# Fitting a minibinder to a Thalassobacillus transposase

This site mixes greasy patches and tyrosine rings with charged side chains. A binder has to cover the nonpolar surface without cutting charges off from water and leaving them unpaired. The target is annotated as "Transposase InsO and inactivated derivatives", from Thalassobacillus, and the sequence may represent just one domain.

Target: MRNRIWELYEAFDHRFGYRRIQDELIRQDQWKVNHKKVYRLMDEMNLKAKIRRKRSTKLRMKKVMKPYIADNVLEQNFQAEKPNEKWVTDITYIIVGQEHRYLSTIMDLYTKEIIAYQISDSYDLTFVLDTVKEAVHKEKDAMGPPILHSDRGAQYTSEDYHNILADHHITPSMSGKGNCFDNACIESFFSHLKVEALYYYPIADIDEAQRITEEYIYFYNHQRAQRKLNRLTPVEYRNQAVA

Starting binder: GIHMSEANMIKEALKMIDDLEIKYKKEFSEEEVDEILDKVKEMHAEGYSNKEVMDWVIEYAQR

A model of the two together, with the target as the first chain:
Amino acid sequence: MRNRIWELYEAFDHRFGYRRIQDELIRQDQWKVNHKKVYRLMDEMNLKAKIRRKRSTKLRMKKVMKPYIADNVLEQNFQAEKPNEKWVTDITYIIVGQEHRYLSTIMDLYTKEIIAYQISDSYDLTFVLDTVKEAVHKEKDAMGPPILHSDRGAQYTSEDYHNILADHHITPSMSGKGNCFDNACIESFFSHLKVEALYYYPIADIDEAQRITEEYIYFYNHQRAQRKLNRLTPVEYRNQAVA
Amino acid sequence: GIHMSEANMIKEALKMIDDLEIKYKKEFSEEEVDEILDKVKEMHAEGYSNKEVMDWVIEYAQR
């Protein structure tokens, strides 16, 4: 068991703590093992996951934005019931020294899969439009026009953004007044990317940060099991849903 | 670029502050966040781009 714990810890670049290692032991090796034993063994072996300090991001956002949805959240179901029903998009930063890049992503709200992404050195519309085109191209054989949810960012209120969505039969949805989809999943993904891959160790340059981001998205989609997906990866959860 | 409202630029600055806290494994105080946001509002009023504002935020955080 110790050798297998070490192999899993190394295989996932030290990103997994004892709970995720337990999940992999169950799903890959079919071992009947409790989390207390895995914790004890990892502690004895001095194996620690990459972790982030807790942040009060929610409190800081309340200073800037007052969400409308607080009164209706208990009565509304924002969950997708199948792949390609509801997508969410957002932009985050990638920082190396004095340089930064912008990462645009689209996530499927049913599978939690990152289905498209684009990285740009410019805060413009082009890479956002390219992210939509990539998602459409990747999912062109899948049935049904999705709803694509965003915040009210400048890119998402542009005419060109709405035109490309209309051209592909995608219904826009925006946070704020009225109905909102929960962006917590895409925000959680960005947080994990930064904690587990980008900001844990010093990175030489921004091009390396881009390569690491691409590697992490593959890892997240194909190798990172999630308890909310019944301990499956996003791709495994999609495959089960299609069967 | 894209024209940004003050509210949108403040939102982007809060996203950048969040990133910098992860990167430096620290929490900025409420006073530090308020100082950053006051400068962001000033830069927005003076017509600085999102890139110029975020470059300043990154430089400030490395002090």
């Amino acid at each position: 068991m110790r050798n297998r714990i070490w192999e899993l810890y190394e295989a996932f670049d030290h990103r997994f703590g004892y709970r995720r290692i337990q999940d992999e032991l169950i799903r890959q090796d079919q071992w009947k093992v409790n989390h207390k034993k895995v914790y004890r063994l990892m502690d004895e072996m001095n194996l620690k996951a990459k972790i982030r300090r807790k942040r009060s991001t929610k409190l800081r956002m309340k200073k800037v934005m007052k969400p409308y949805i607080a009164d209706n959240v208990l009565e509304q179901n924002f969950q997708a019931e199948k792949p390609n029903e509801k997508w969410v998009t957002d932009i985050t930063y990638i920082i190396v020294g004095q340089e930064h890049r912008y990462l645009s992503t689209i996530m499927d709200l049913y599978t939690k899969e990152i289905i498209a992404y684009q990285i740009s050195d410019s805060y413009d519309l082009t890479f956002v439009l390219d992210t939509v085109k990539e998602a459409v191209h990747k999912e062109k054989d899948a049935m049904g026009p999705p709803i694509l949810h965003s915040d009210r960012g400048a890119q998402y209120t542009s005419e060109d953004y709405h035109n490309i969505l209309a051209d592909h039969h995608i219904t826009p949805s925006m946070s704020g007044k009225g109905n909102c989809f929960d962006n917590a999943c895409i925000e959680s993904f960005f947080s994990h990317l930064k904690v587990e891959a980008l900001y844990y160790y010093p990175i030489a340059d921004i091009d390396e940060a881009q390569r690491i981001t691409e590697e992490y998205i593959y890892f997240y989609n194909h190798q990172r099991a999630q308890r909310k997906l019944n301990r499956l990866t996003p791709v495994e959860y999609r495959n089960q849903a299609v069967a | 670029g894209i024209h940004m409202s003050e509210a949108n630029m403040i939102k982007e600055a809060l996203k950048m502050i969040d990133d910098l806290e992860i990167k430096y494994k620290k929490e900025f105080s409420e006073e530090e966040v308020d100082e950053i946001l006051d400068k962001v509002k000033e830069m927005h009023a003076e017509g600085y781009s999102n890139k110029e504002v975020m470059d300043w935020v990154i430089e400030y955080a490395q002090r």

All structures and binding effects here are computed, not measured. Each trial makes one mutation in the reference, the best version of this 63-residue helical binder so far.

## Trial 1: p.Asn50His

Predicted affinity after p.Asn50His stands far above that of the reference. In binder helix 3, Asn50 rests against target Tyr123. Histidine keeps that contact, reaches target Tyr93 and Tyr102, and hydrogen-bonds to Tyr93. A flat, polar ring plausibly suits these tyrosines, at least in this sequence background. Binder Lys15 and Asp55 lose hydrogen bonds to the target's Ile91 backbone and His100, respectively. His50 enters the reference.

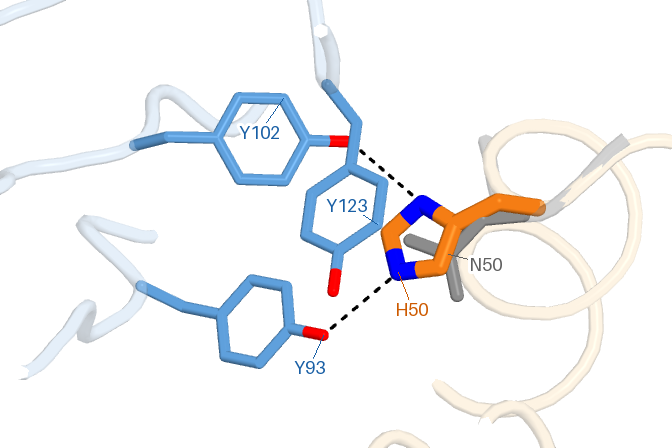
Binder p.Asn50His, with the old side chain gray, the new one orange, and target Tyr93, Tyr102 and Tyr123 blue. Only one of the repeated predictions is pictured each time, with dashes for its possible hydrogen bonds; the text counts only contacts that most of the models share.

## Trial 2: p.Glu30Asp

The sequence containing p.Glu30Asp is predicted to bind about as tightly as the reference. Glu30, in binder helix 2, only grazes target Lys63, and the shorter aspartate makes no lasting contact, so there seems little to lose. Glu30 stays.

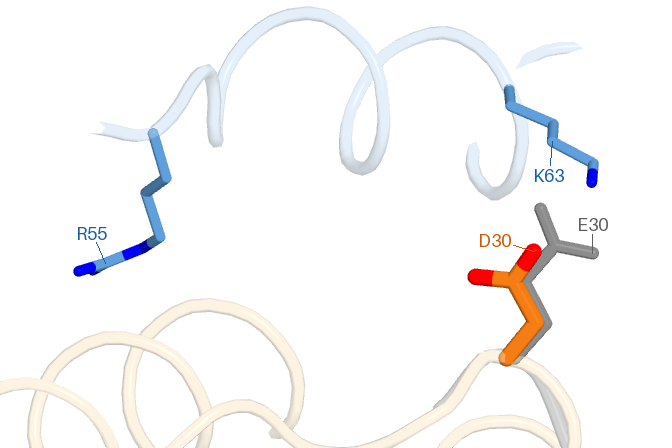
Binder p.Glu30Asp with target Arg55 and Lys63.

## Trial 3: p.Asp19Tyr

The binder bearing p.Asp19Tyr is modelled to engage the target far less tightly than the reference does. Asp19, in helix 1, sits against target Ile95, Lys194 and Tyr199, forming a salt bridge with the lysine and a hydrogen bond with the tyrosine. The mutant cannot be placed reliably on the target, perhaps because the ring is too bulky here. It is dropped.

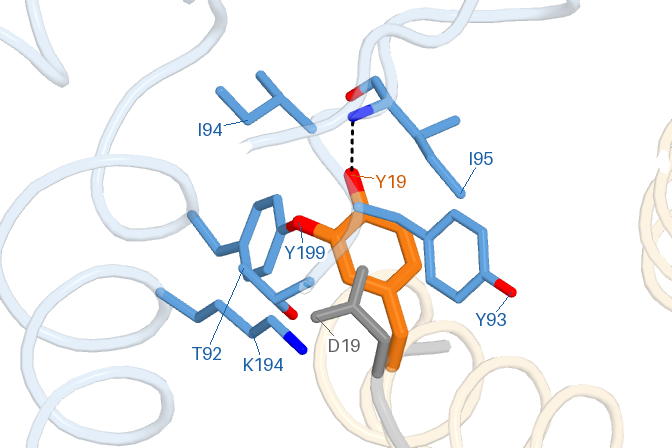
Binder p.Asp19Tyr with target Tyr93, Ile95, Lys194 and Tyr199.

## Trial 4: p.Asp18Asn

For the p.Asp18Asn variant, we'd expect binding roughly on par with the reference's. In binder helix 1, the neutral amide gives up a salt bridge with target Arg60 but adds a hydrogen bond to target Thr57, which both side chains touch. The changes may offset each other. Asp18 stays.

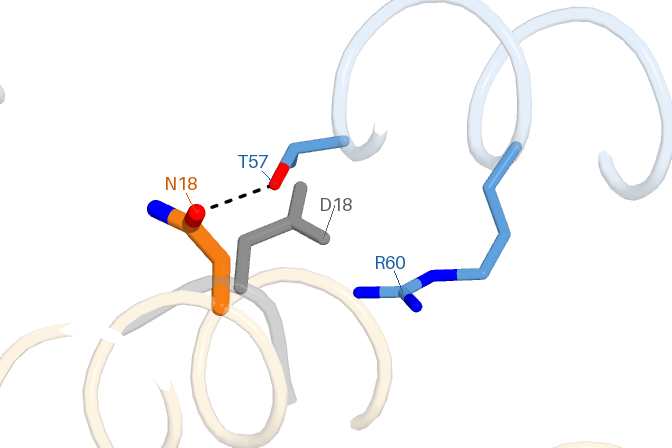
Binder p.Asp18Asn with target Thr57 and Arg60.

## Trial 5: p.Glu30Pro

Our calculations indicate that p.Glu30Pro is about neutral toward complex formation. Like aspartate, proline gives up the faint contact with target Lys63, suggesting that this binder position contributes little. The reference is unchanged.

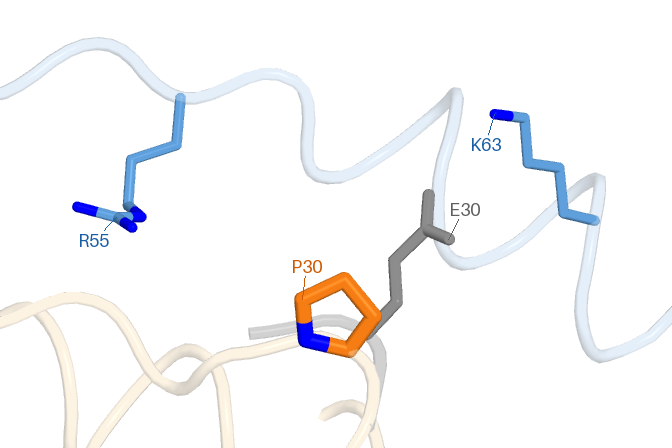
Binder p.Glu30Pro with target Arg55 and Lys63.

## Trial 6: p.Met16Asn

Predicted affinity after p.Met16Asn stands far below that of the reference. Met16, in binder helix 1, lies on Tyr93 and Ile95 of a target strand. With asparagine, no trustworthy binding arrangement emerges. A short, polar amide is probably poor cover for this hydrophobic patch. Met16 stays.

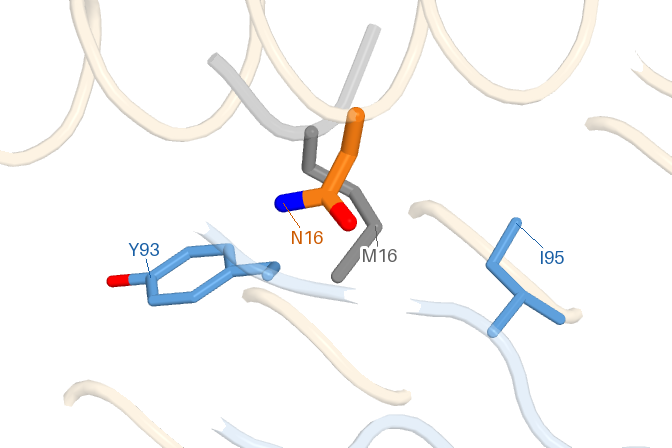
Binder p.Met16Asn with target Tyr93 and Ile95.

## Trial 7: p.Asp19Thr

The sequence containing p.Asp19Thr is predicted to bind more tightly than the reference. Threonine replaces the salt bridge to target Lys194 with a hydrogen bond, still touches target Ile95 and Tyr199, and now meets Tyr93. The hydrogen bond to Tyr199 goes, as does one from binder Lys23 to the target's Ile95 backbone. Small, with both a methyl and a hydroxyl, threonine seems to match a partly greasy spot where tyrosine may not fit. Thr19 is carried forward.

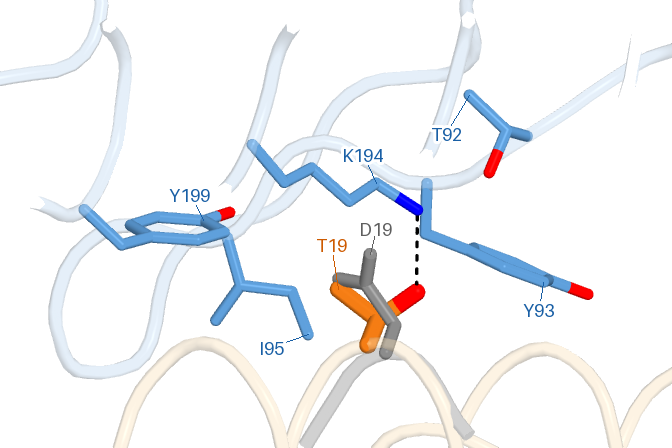
Binder p.Asp19Thr with target Tyr93, Ile95, Lys194 and Tyr199.

## Trial 8: p.Ile58Glu

The binder bearing p.Ile58Glu is modelled to engage the target less tightly than the reference does. In helix 3, glutamate keeps isoleucine's contact with target His100 and adds a hydrogen bond to it. However, binder Gln62 loses its hydrogen bonds to target Gln98 and the Gly97 backbone. Those losses, and the cost of partly burying a charge, may outweigh the new bond. Ile58 stays.

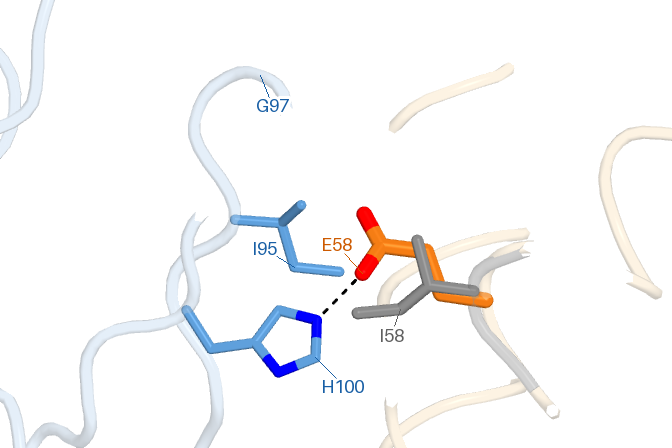
Binder p.Ile58Glu with target Ile95, Gly97 and His100, the old binder overlaid on the new pose.

## Trial 9: p.Lys23Tyr

For the p.Lys23Tyr variant, we'd expect stronger binding than the reference's. Lys23, in binder helix 1, leans on target Ile95 and Tyr199. Tyrosine keeps both, adds target Val96, and hydrogen-bonds to the Gly97 backbone. The ring likely covers nonpolar surface while its hydroxyl finds a polar partner.

Elsewhere, binder Met16, Ile22 and Ile58 gain contact with target His100, Tyr199 and Gln98, respectively, while binder Asp18 loses a hydrogen bond to target Thr57. Tyr23 joins the reference.

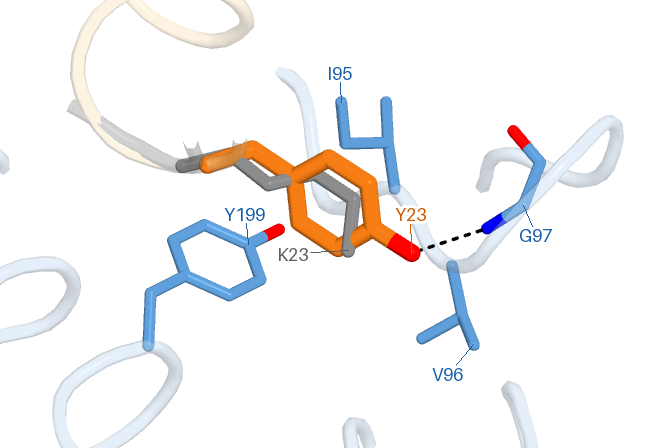
Binder p.Lys23Tyr with target Ile95, Val96, Gly97 and Tyr199.

## Trial 10: p.Tyr23Asn

Our calculations indicate that p.Tyr23Asn disfavors complex formation. Asparagine hydrogen-bonds to the target's Ile95 backbone but gives up all the ring's packing and the Gly97 bond. Binder Asp18 trades its salt bridge with target Arg60 for a hydrogen bond to Thr57, and binder Lys25 loses its bond to the target's Tyr199 backbone. A hydrogen bond alone apparently cannot replace the ring. Tyr23 stays.

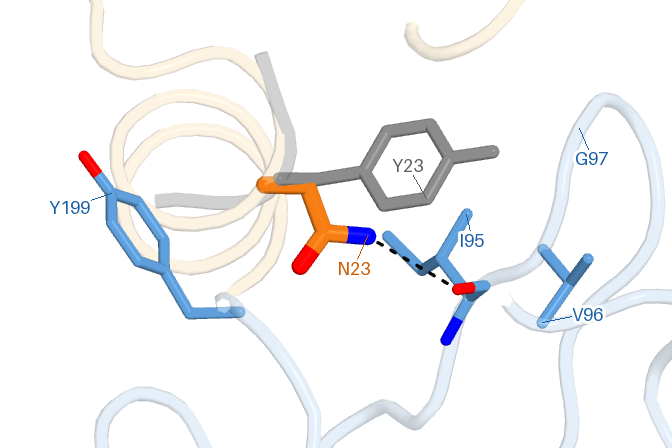
Binder p.Tyr23Asn with target Ile95, Val96, Gly97 and Tyr199.

## Trial 11: p.Gln62His

Predicted affinity after p.Gln62His stands about level with that of the reference. Gln62, in binder helix 3, touches and hydrogen-bonds to target Gln98, whereas histidine merely brushes it. That bond alone seems worth little, perhaps because water competes for it. Gln62 stays.

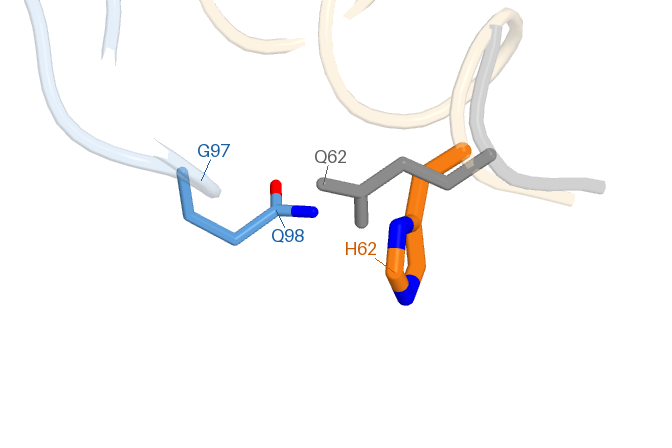
Binder p.Gln62His with target Gly97 and Gln98.

## Trial 12: p.Met54Leu

The sequence containing p.Met54Leu is predicted to bind more loosely than the reference. Both side chains reach from binder helix 3 to target Tyr93, so the contacts do not explain the drop. Branched leucine may fit the ring less well than flexible methionine, which stays.

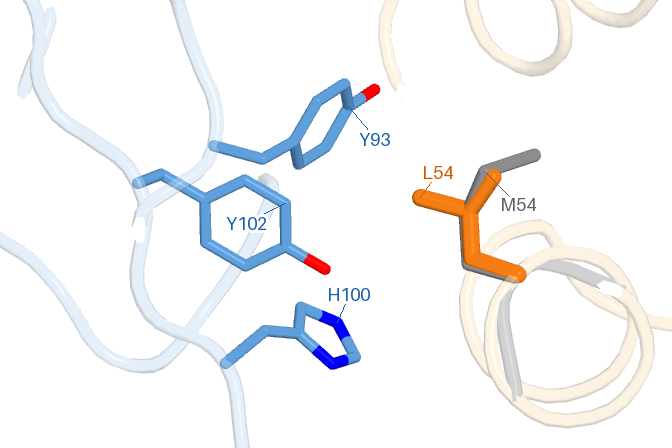
Binder p.Met54Leu with target Tyr93, His100 and Tyr102, the old binder overlaid on the new pose.

## Trial 13: p.Glu59Tyr

The binder bearing p.Glu59Tyr is modelled to engage the target about as tightly as the reference does. Both side chains, in helix 3, only skim target Gln98, so the ring presumably finds little to cover. Glu59 stays.

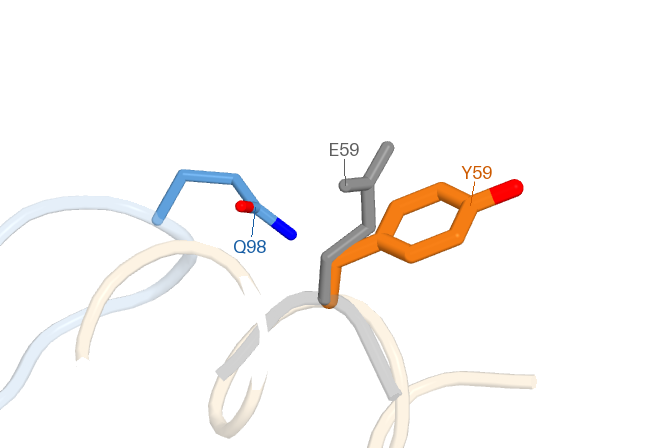
Binder p.Glu59Tyr with target Gln98.

## Trial 14: p.Ile2Phe

For the p.Ile2Phe variant, we'd expect binding comparable to the reference's. Ile2, in the binder's N-terminal loop, rests on target Leu125, Ala154 and Gln155. Phenylalanine also reaches target Tyr123 and Asp124, but without clear benefit; isoleucine may already cover the useful surface. Ile2 stays.

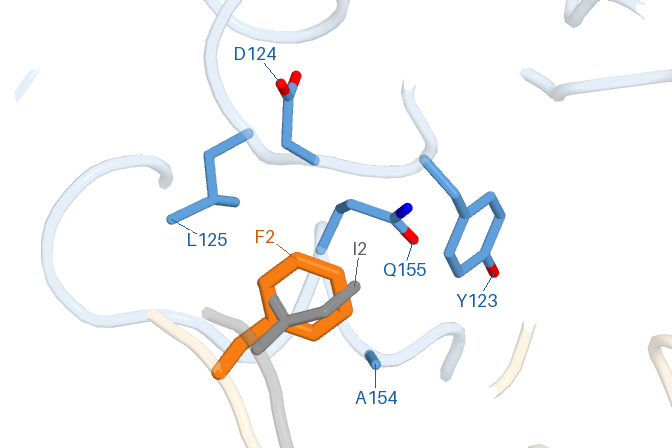
Binder p.Ile2Phe with target Tyr123, Asp124, Leu125, Ala154 and Gln155.

## Trial 15: p.Met54Gln

Our calculations indicate that p.Met54Gln disfavors complex formation. Glutamine still touches target Tyr93, so contacts again leave the loss unexplained. Leucine is nonpolar but branched, and glutamine is similar in length to methionine but polar, suggesting that both shape and chemistry matter. Met54 stays.

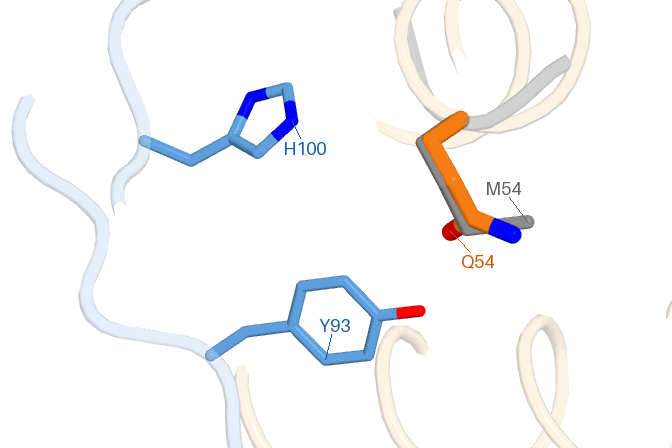
Binder p.Met54Gln with target Tyr93 and His100.

## Trial 16: p.His50Asn

Predicted affinity after p.His50Asn stands about level with that of the reference, although this reverses the large gain of trial 1. Asparagine lacks histidine's packing against target Tyr93 and Tyr102, but now hydrogen-bonds to both and still touches Tyr123. Binder Thr19 and Tyr23, added since, may make histidine less necessary. His50 stays.

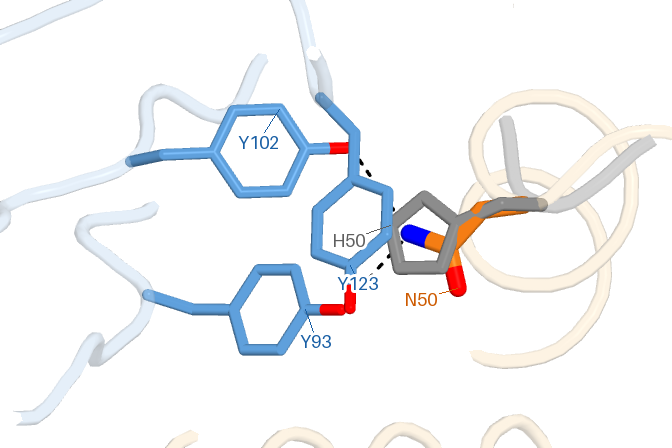
Binder p.His50Asn with target Tyr93, Tyr102 and Tyr123.

## What this target wants

The best design carries p.Asp19Thr, p.Lys23Tyr and p.Asn50His. It is predicted to bind far better than the starting binder, with a confidently modelled interface.

Best design: GIHMSEANMIKEALKMIDTLEIYYKKEFSEEEVDEILDKVKEMHAEGYSHKEVMDWVIEYAQR

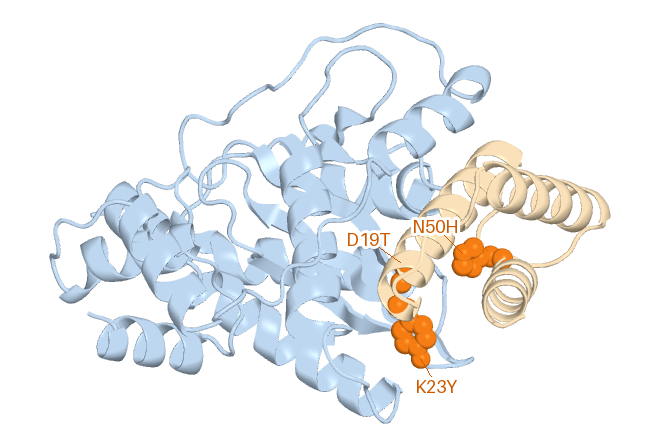
The final complex, with the target pale blue, the binder pale orange, and side chains that differ from the start as orange spheres.

The predictions favor covering the target strand around Tyr93 and Ile95. On the binder, that means methionine at 16 and 54, a small, partly nonpolar threonine at 19, and tyrosine at 23 for both packing and a backbone hydrogen bond. Isoleucine is preferred to glutamate at 58. Histidine suits position 50, though asparagine does about as well alongside Thr19 and Tyr23.

Other contacts are modelled but untested by mutation. Binder Lys11 and Lys15 pair with target Asp151, Lys15 also with Asp90, and binder Glu21 with target Arg60. Binder Ile10 and Leu14 lie against target Met65.

The predictions argue against a bulky ring at binder position 19, asparagine at 16 or 23, a negative charge at 58, and leucine or glutamine at 54. The mutations tried at 2, 18, 30, 59 and 62 make little computed difference.